Engineer: The target is the molybdopterin synthase sulfur carrier subunit from Gammaproteobacteria.

Target sequence: MIKVLFFGRLGDIAGAEERKVSVPEQVRTVDDLRQLLGEDGEALAKALNEPQVMVAVNQDLVEWDHVFEDEDEVAFLPPVTGG

Starting antibody Fv, numbered sequentially along each chain: VH: EVQLVESGGGLVQPGGSLRLSCAASGYTFSDSQLHWVRQAPGKGLEWIGGIDLPYKIRIFSPKFKGRFTISADTSKNTAYLQMNSLRAEDTAVYYCARVDVETMDFYWGQGTLVTVSS VL: DIQMTQSPSSLSASVGDRVTITCRASSSDEYNEVHWYQQKPGKAPKLLIYSDDNLESGVPSRFSGSRSGTDFTLTISSLQPEDFATYYCQQYDYGWTFGQGTKVEIK

Backbone model:
């Protein structure tokens, strides 16, 4: 189980600011997780794949190839400058 | 008036540690980002990292991963830079900078000098 | 991950000259904006231009900024003796990148 947070407008699109997610064994990176979450619908898939969307693990920004661990908190952040 | 005052700089031996403080006033501390930038003598500006206080997210330049940490105490309107395993090349003036995420105004402190020398 | 390539690294110019300094971002994004700073020896950087082309309060109107795609430009329309300094561009989002600086020297 991991905790997934959606900040800003991403929460509106996801329909929640927070989810608990059970991940399949083959979902290892935060990019894998982004793709898994995008299977819920086209709007969320598009939003999470927008340029400048960032990802954090346990409150630290990481690269998309970061391998998360069980019990991690993964947060998706919209662009800072807006627009 | 927005004010940022860095403190805690000084002389430290290689391998040592130092904690810098950035005391902020004149704005709502928890609604902003606060960043650390350094400048070695005669060199350019180098971003170290920052903290986004609304989202409570730390942001680090990959170069400083593992040696430096950033924290904040919102009850004191103060951000901190913890520097460990210091080396001579860490000798620099260290600045903090506040970002208003609504207006993108940037405000800089005056800097504090860190000298790493035997 | 964005790189800012600033040019030239230094220049010499006479009082009254038009000076142009360029930064190029390594990737284009509608969220990329650039700040420009002036720094004199022993002083903190001073913000001149924010968000590509907005003049900071108290900055002389001879300074201006512009953008074309991934190319960002600072212009000093008529160089003054007090403009002898080093100039930096900065992109910002969650992570920051500075250009390497342009030292402007009076001939």
């Amino acid at each position: 189980m991991i905790k997934v947070l959606f900040f800003g407008r991403l929460g509106d699109i996801a329909g929640a600011e927070e989810r608990k997610v059970s991940v399949p064994e083959q979902v290892r990176t935060v990019d894998d997780l982004r793709q898994l979450l995008g299977e819920d619908g086209e709007a969320l898939a598009k939003a999470l794949n927008e340029p400048q969307v960032m990802v954090a693990v346990n409150q630290d920004l990481v690269e998309w190839d970061h391998v998360f661990e069980d019990e991690d908190e993964v947060a998706f952040l919209p662009p800072v400058t807006g627009g | 008036e927005v004010q940022l005052v860095e403190s805690g700089g000084g002389l430290v031996q290689p391998g040592g540690s130092l904690r810098l403080s950035c005391a902020a006033s004149g704005y709502t501390f928890s609604d902003s980002q606060l960043h650390w930038v350094r400048q070695a003598p005669g060199k350019g500006l180098e971003w170290i990292g920052g903290i986004d206080l609304p989202y409570k997210i730390r942001i680090f330049s990959p170069k400083f991963k593992g040696r430096f940490t950033i924290s904040a105490d919102t009850s004191k309107n103060t951000a901190y830079l913890q520097m460990n395993s210091l080396r001579a090349e860490d000798t620099a003036v260290y600045y903090c900078a506040r970002v208003d995420v609504e207006t993108m105004d940037f405000y800089w402190g005056q800097g504090t000098l860190v000298t790493v020398s035997s | 991950d964005i790189q800012m390539t600033q040019s030239p690294s230094s220049l010499s110019a006479s009082v009254g000259d038009r000076v142009t300094i360029t930064c190029r971002a390594s990737s284009s994004d509608e969220y990329n904006e650039v700040h420009w700073y002036q720094q004199k020896p022993g002083k903190a950087p001073k913000l001149l231009i924010y968000s590509d082309d907005n003049l900071e309060s108290g900055v002389p109107s001879r300074f201006s900024g512009s953008r074309s795609g991934t190319d960002f430009t600072l212009t000093i329309s008529s160089l003054q003796p007090e403009d002898f300094a080093t100039y930096y561009c900065q992109q910002y989002d969650y992570g920051w990148t500075f250009g390497q600086g342009t030292k402007v020297e009076i001939k």

Analyst: Every structure and every change in binding here is a computational prediction, unconfirmed by measurement.

Engineer: What does VH Y55H/R58S, in CDR-H2, do?

Analyst: It is predicted to impair binding. VH Y55 lay against target F7 and L77, while VH R58 formed a salt bridge with target D60. The variant has no reliable placement on the target. Histidine offers less hydrophobic surface and serine has no charge, so either could be responsible.

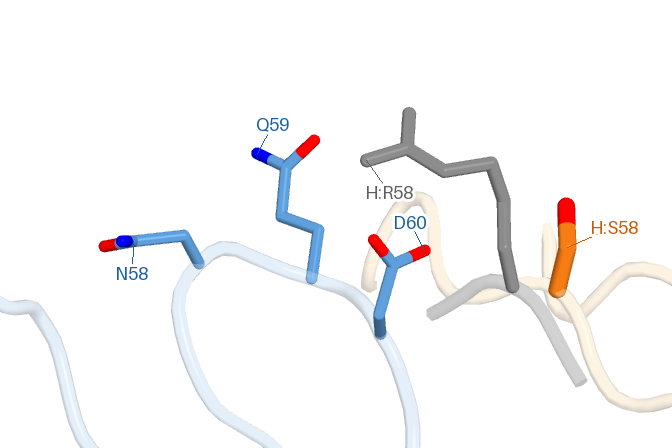
VH R58S near target N58, Q59 and D60, with the old side chain gray, the new one orange and the target's residues blue. Each close-up shows one of several predicted models, with close polar atoms joined by dashes; the discussion ignores those that don't recur across predictions.

Engineer: And VL Y31N/Y94I?

Analyst: Predicted binding is weaker. VL Y31, in CDR-L1, rested on target Q52, P79 and G82. VL Y94, in CDR-L3, covered target M54, L77 and V80 and hydrogen-bonded to the P78 backbone. Both rings go at once and the binding geometry becomes uncertain, so I cannot divide the blame.

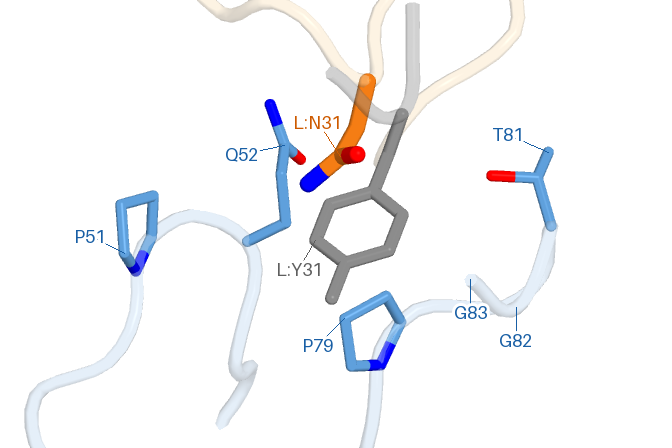
VL Y31N, laid onto the earlier design's pose, near target Q52, P79 and T81.

Engineer: What about VL Y94F alone?

Analyst: The predicted effect is negative, and no dependable complex emerges. Phenylalanine keeps the ring and lacks only the hydroxyl. That suggests the hydrogen bond to the target P78 backbone matters, even amid hydrophobic neighbors.

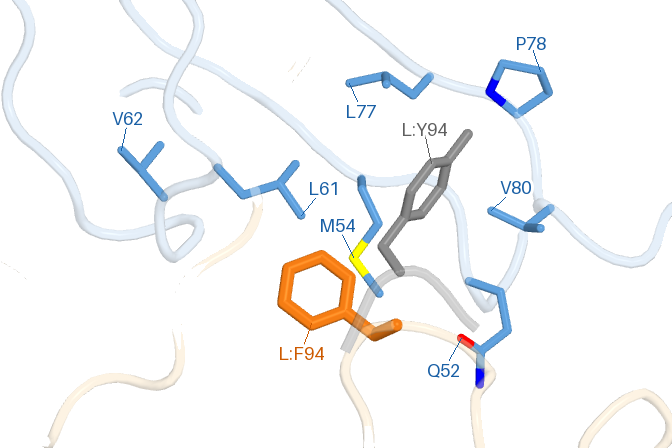
VL Y94F, laid onto the earlier design's pose, near target M54, L77, P78 and V80.

Engineer: How does VH I57V fare?

Analyst: Predicted binding is about the same. Valine, a carbon shorter, keeps this CDR-H2 residue's contacts with target A56, L61 and L77 but no longer reaches F7 or Q59. The retained contacts seem sufficient. With no gain, the starting design remains the best so far.

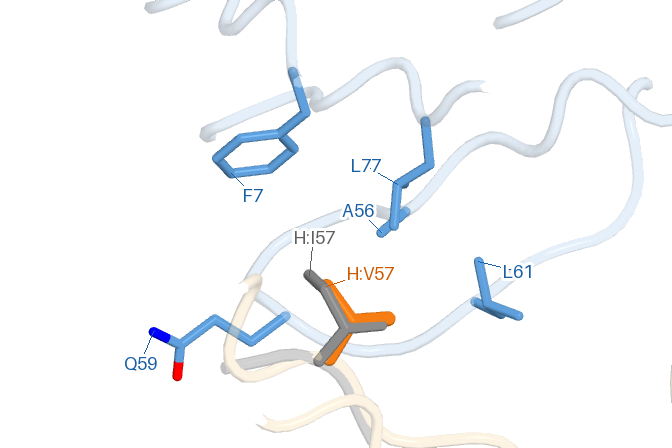
VH I57V among target F7, A56, Q59, L61 and L77.

Engineer: What happens with VH Y55G?

Analyst: Binding is predicted to weaken. Glycine removes the ring that met target F7 and L77, and the model no longer settles on an arrangement. This lone mutation suggests the ring's packing matters, though glycine may also loosen the loop.

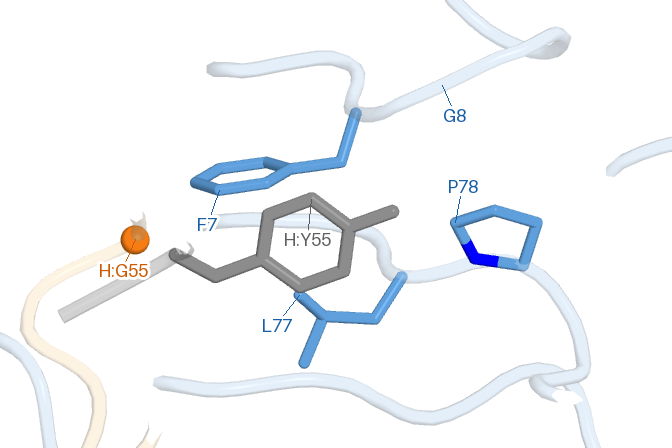
VH Y55G near target F7, L77 and P78.

Engineer: And VL D29L/Y94L?

Analyst: This pair is predicted to impair binding. VL D29, in CDR-L1, hydrogen-bonded to target Q52, and VL Y94 to the target P78 backbone. Leucine's side chain can do neither, and the new contacts are uncertain. Since changing Y94 alone already hurts, this says little about D29.

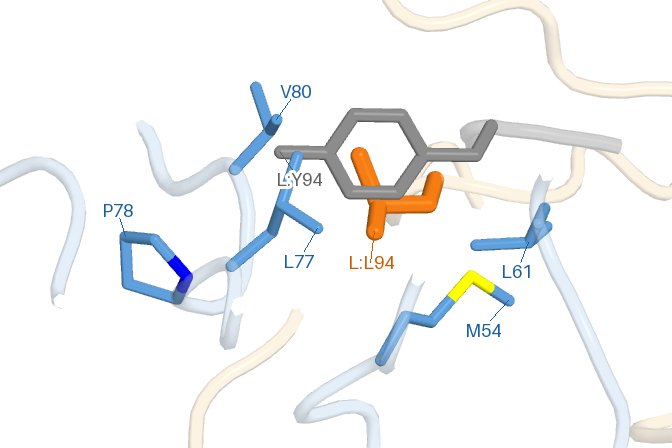
VL Y94L near target M54, L77, P78 and V80.

Engineer: What about VH I57L with VL D93S?

Analyst: The predicted effect is negative. VH I57 sat among target F7, A56, L61 and L77, and VL D93 hydrogen-bonded to the target V80 backbone. The variant cannot be placed with confidence. Leucine's different branching may fit poorly, or the shorter serine may miss that bond.

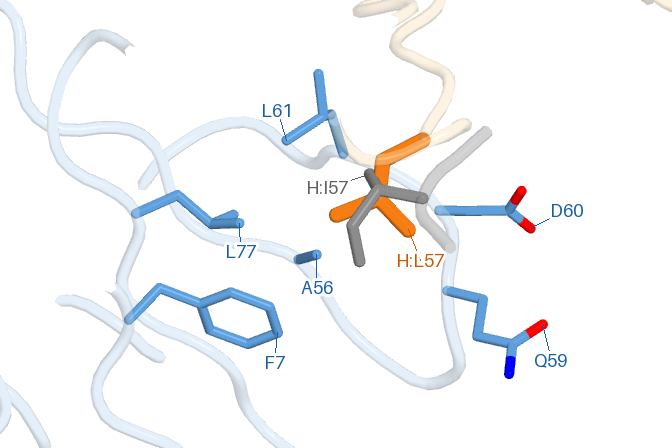
VH I57L among target F7, A56, L61 and L77.

Engineer: How does VL Y92F, in CDR-L3, compare?

Analyst: It is predicted to improve binding and becomes the best design so far. The tyrosine lay against target T81, whereas phenylalanine just grazes V80. Elsewhere, VH R58 gains contact with target Q59 and VH M104 with target G82, while VL Y31 loses its backbone hydrogen bond to target T81. Removing the hydroxyl may let the target's tail settle differently, but the contacts offer no clear explanation.

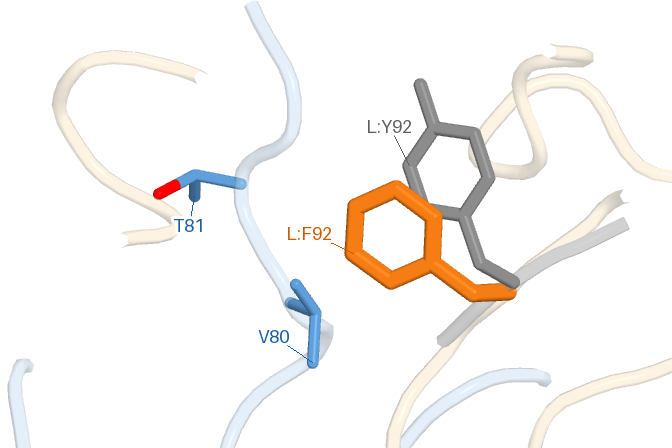
VL Y92F beside target V80 and T81.

Engineer: On that background, what does VH R58L with VL E33T do?

Analyst: Predicted binding is much weaker, with no trustworthy geometry. Besides its salt bridge to target D60, VH R58 hydrogen-bonded to the target N58 backbone and paired backbone to backbone with target Q59 and L61. Leucine could keep that pairing but not the charge, a plausible cause. However, VL E33, which touched target G82, changes too.

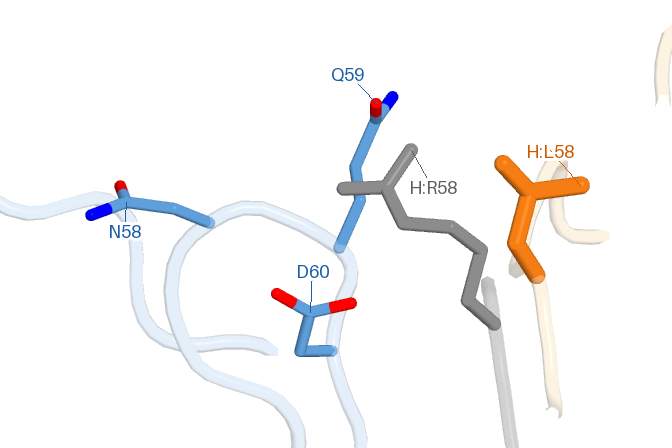
VH R58L near target N58, Q59 and D60.

Engineer: And VH P54I with VL Y31R?

Analyst: The predicted effect is positive, making this the best design so far. VH position 54 has no persistent target contact before or after. VL Y31 rested on target Q52 and P79, while arginine only brushes P51 and Q52. VH K56 gains a backbone hydrogen bond to target Q59. Replacing proline might let CDR-H2 adjust, but neither mutation is tested alone.

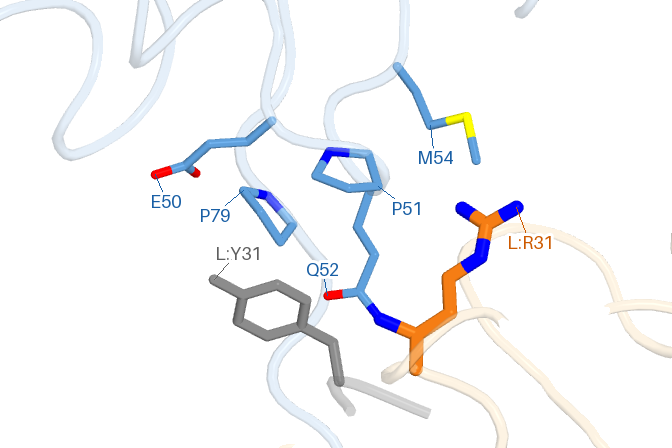
VL Y31R near target P51, Q52 and P79.

Engineer: What about VH R58K with VL S51T?

Analyst: Binding is predicted to be far weaker, and the placement is unreliable. VL S51, in CDR-L2, had no lasting target contact, so suspicion falls on VH R58. Lysine keeps the charge, but may lack the reach and hydrogen-bonding geometry to engage both target D60 and the N58 backbone. An indirect effect of S51T remains possible.

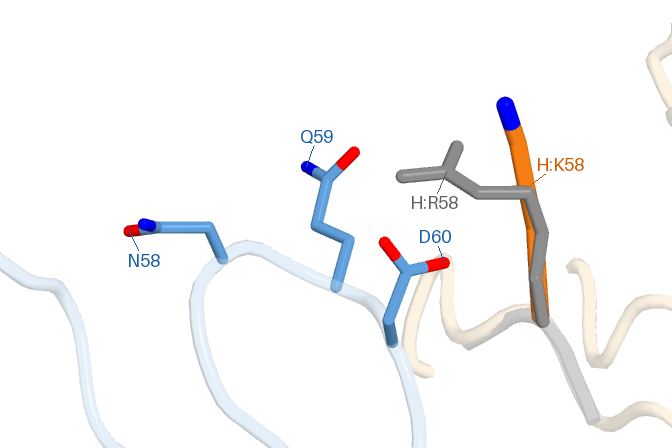
VH R58K near target N58, Q59 and D60.

Engineer: How does VH Y55D/K56F fare?

Analyst: The predicted effect is strongly negative, leaving no convincing complex. VH Y55 covered target F7, L77 and P78, a nonpolar patch that probably suits aspartate poorly. VH K56 bonded to target Q59 through the backbone, so the cost of changing its side chain is less clear.

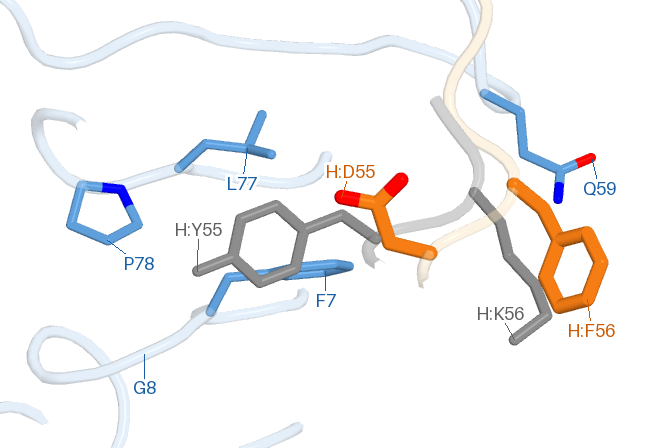
VH Y55D/K56F near target F7, Q59, L77 and P78.

Engineer: And VH Y55V/K56T?

Analyst: It is predicted to impair binding severely, and the contacts cannot be resolved. Valine is hydrophobic but probably too small to span target F7, L77 and P78 as tyrosine did. Two β-branched residues might also distort the loop beside target Q59.

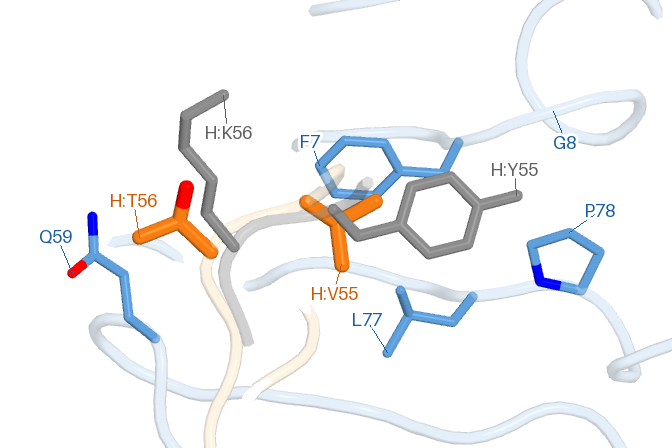
VH Y55V/K56T near target F7, Q59, L77 and P78.

Engineer: What does VL R31Y/G95L do?

Analyst: Predicted binding is much stronger, and this becomes the best design so far. Where arginine skimmed target P51 and Q52, the restored tyrosine sits against Q52 and makes a backbone hydrogen bond with it. VL G95 had no regular target contact, and leucine lightly touches target L61. It might also stiffen CDR-L3 beside Y94, but the gain belongs to the pair.

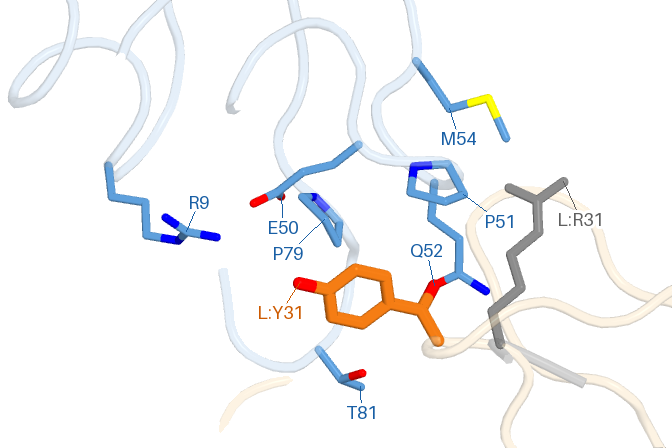
VL R31Y near target P51, Q52 and P79.

Engineer: What does VH I57V do in this background?

Analyst: Predicted binding is essentially unchanged. Valine again keeps target A56, L61 and L77 and gives up F7 and Q59, so the tolerance holds in both backgrounds. Isoleucine stays.

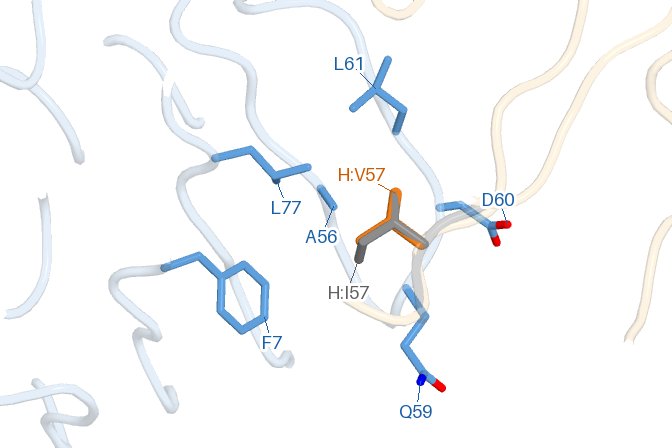
VH I57V among target F7, A56, Q59, L61 and L77.

Engineer: And VH Q33F/Y55R?

Analyst: The predicted effect is large and negative, with no well-defined complex. VH Q33, in CDR-H1, had only glancing contact with target V80, and phenylalanine might crowd it. Arginine at VH 55 brings a flexible, charged chain to target F7, L77 and P78, probably a poor substitute for the ring.

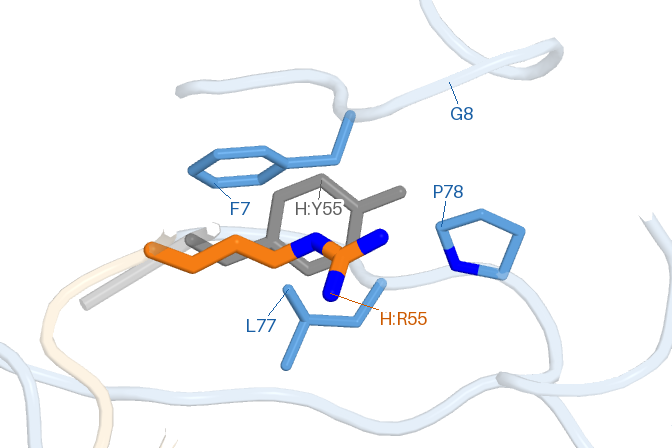
VH Y55R near target F7, L77 and P78.

Engineer: What about VH T103I, in CDR-H3?

Analyst: It makes no appreciable difference to predicted binding and is not kept. Neither residue contacts the target consistently, so the extra hydrophobic surface apparently has nothing to meet.

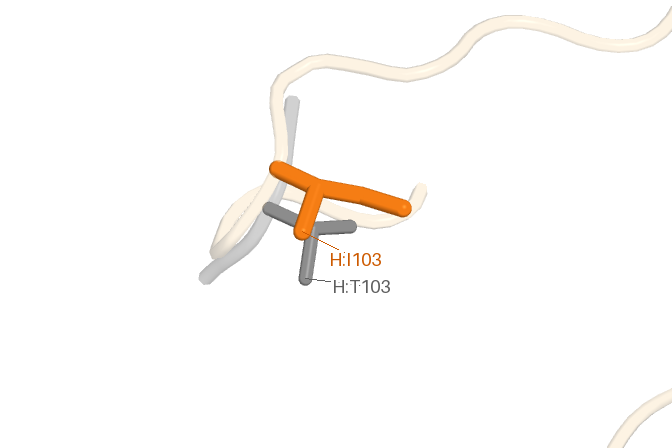
VH T103I, with no target residue close enough to be drawn.

Engineer: Which design is best overall?

Analyst: The one carrying VH P54I and VL Y92F/G95L, with VL 31 back to tyrosine. Its predicted binding is far stronger than the starting design's, and its interface is modelled with confidence.

Final sequences: VH: EVQLVESGGGLVQPGGSLRLSCAASGYTFSDSQLHWVRQAPGKGLEWIGGIDLIYKIRIFSPKFKGRFTISADTSKNTAYLQMNSLRAEDTAVYYCARVDVETMDFYWGQGTLVTVSS VL: DIQMTQSPSSLSASVGDRVTITCRASSSDEYNEVHWYQQKPGKAPKLLIYSDDNLESGVPSRFSGSRSGTDFTLTISSLQPEDFATYYCQQFDYLWTFGQGTKVEIK

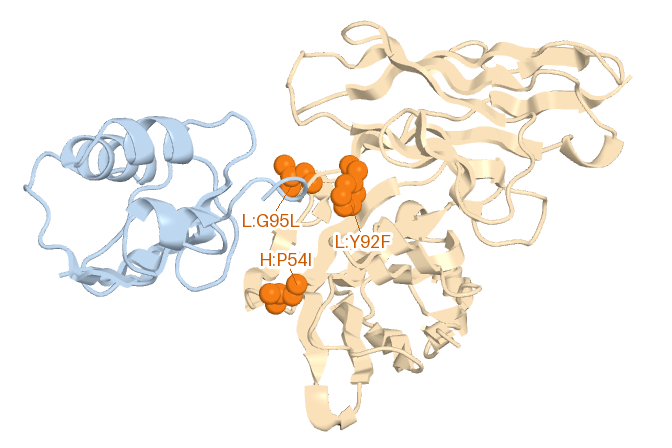
The final complex, with the target pale blue, the binder pale orange and the side chains that differ from the start as orange spheres.

Engineer: What does this target want from a binder?

Analyst: The predictions favor hydrophobic cover for its strand residues M54, A56 and L77, with polar contacts to the surrounding loops. In CDR-H2, that means tyrosine at VH 55 against target F7, L77 and P78, isoleucine or valine at VH 57, and isoleucine at VH 59 against target L61. Arginine at VH 58 pairs with target D60, while the loop's backbone bonds to target Q59 and L61.

On VL, they favor tyrosine at 94, hydroxyl included, and phenylalanine at 92 beside target V80. VL D29 and Y31 engage target Q52, though neither is tested alone. VH I54 and VL L95 are likewise supported only as members of pairs.

The predictions argue against replacing VH Y55 or VL Y94 and, from paired mutations only, against replacing VH R58, even with lysine. The predicted gains come from changes around these anchors that leave them intact.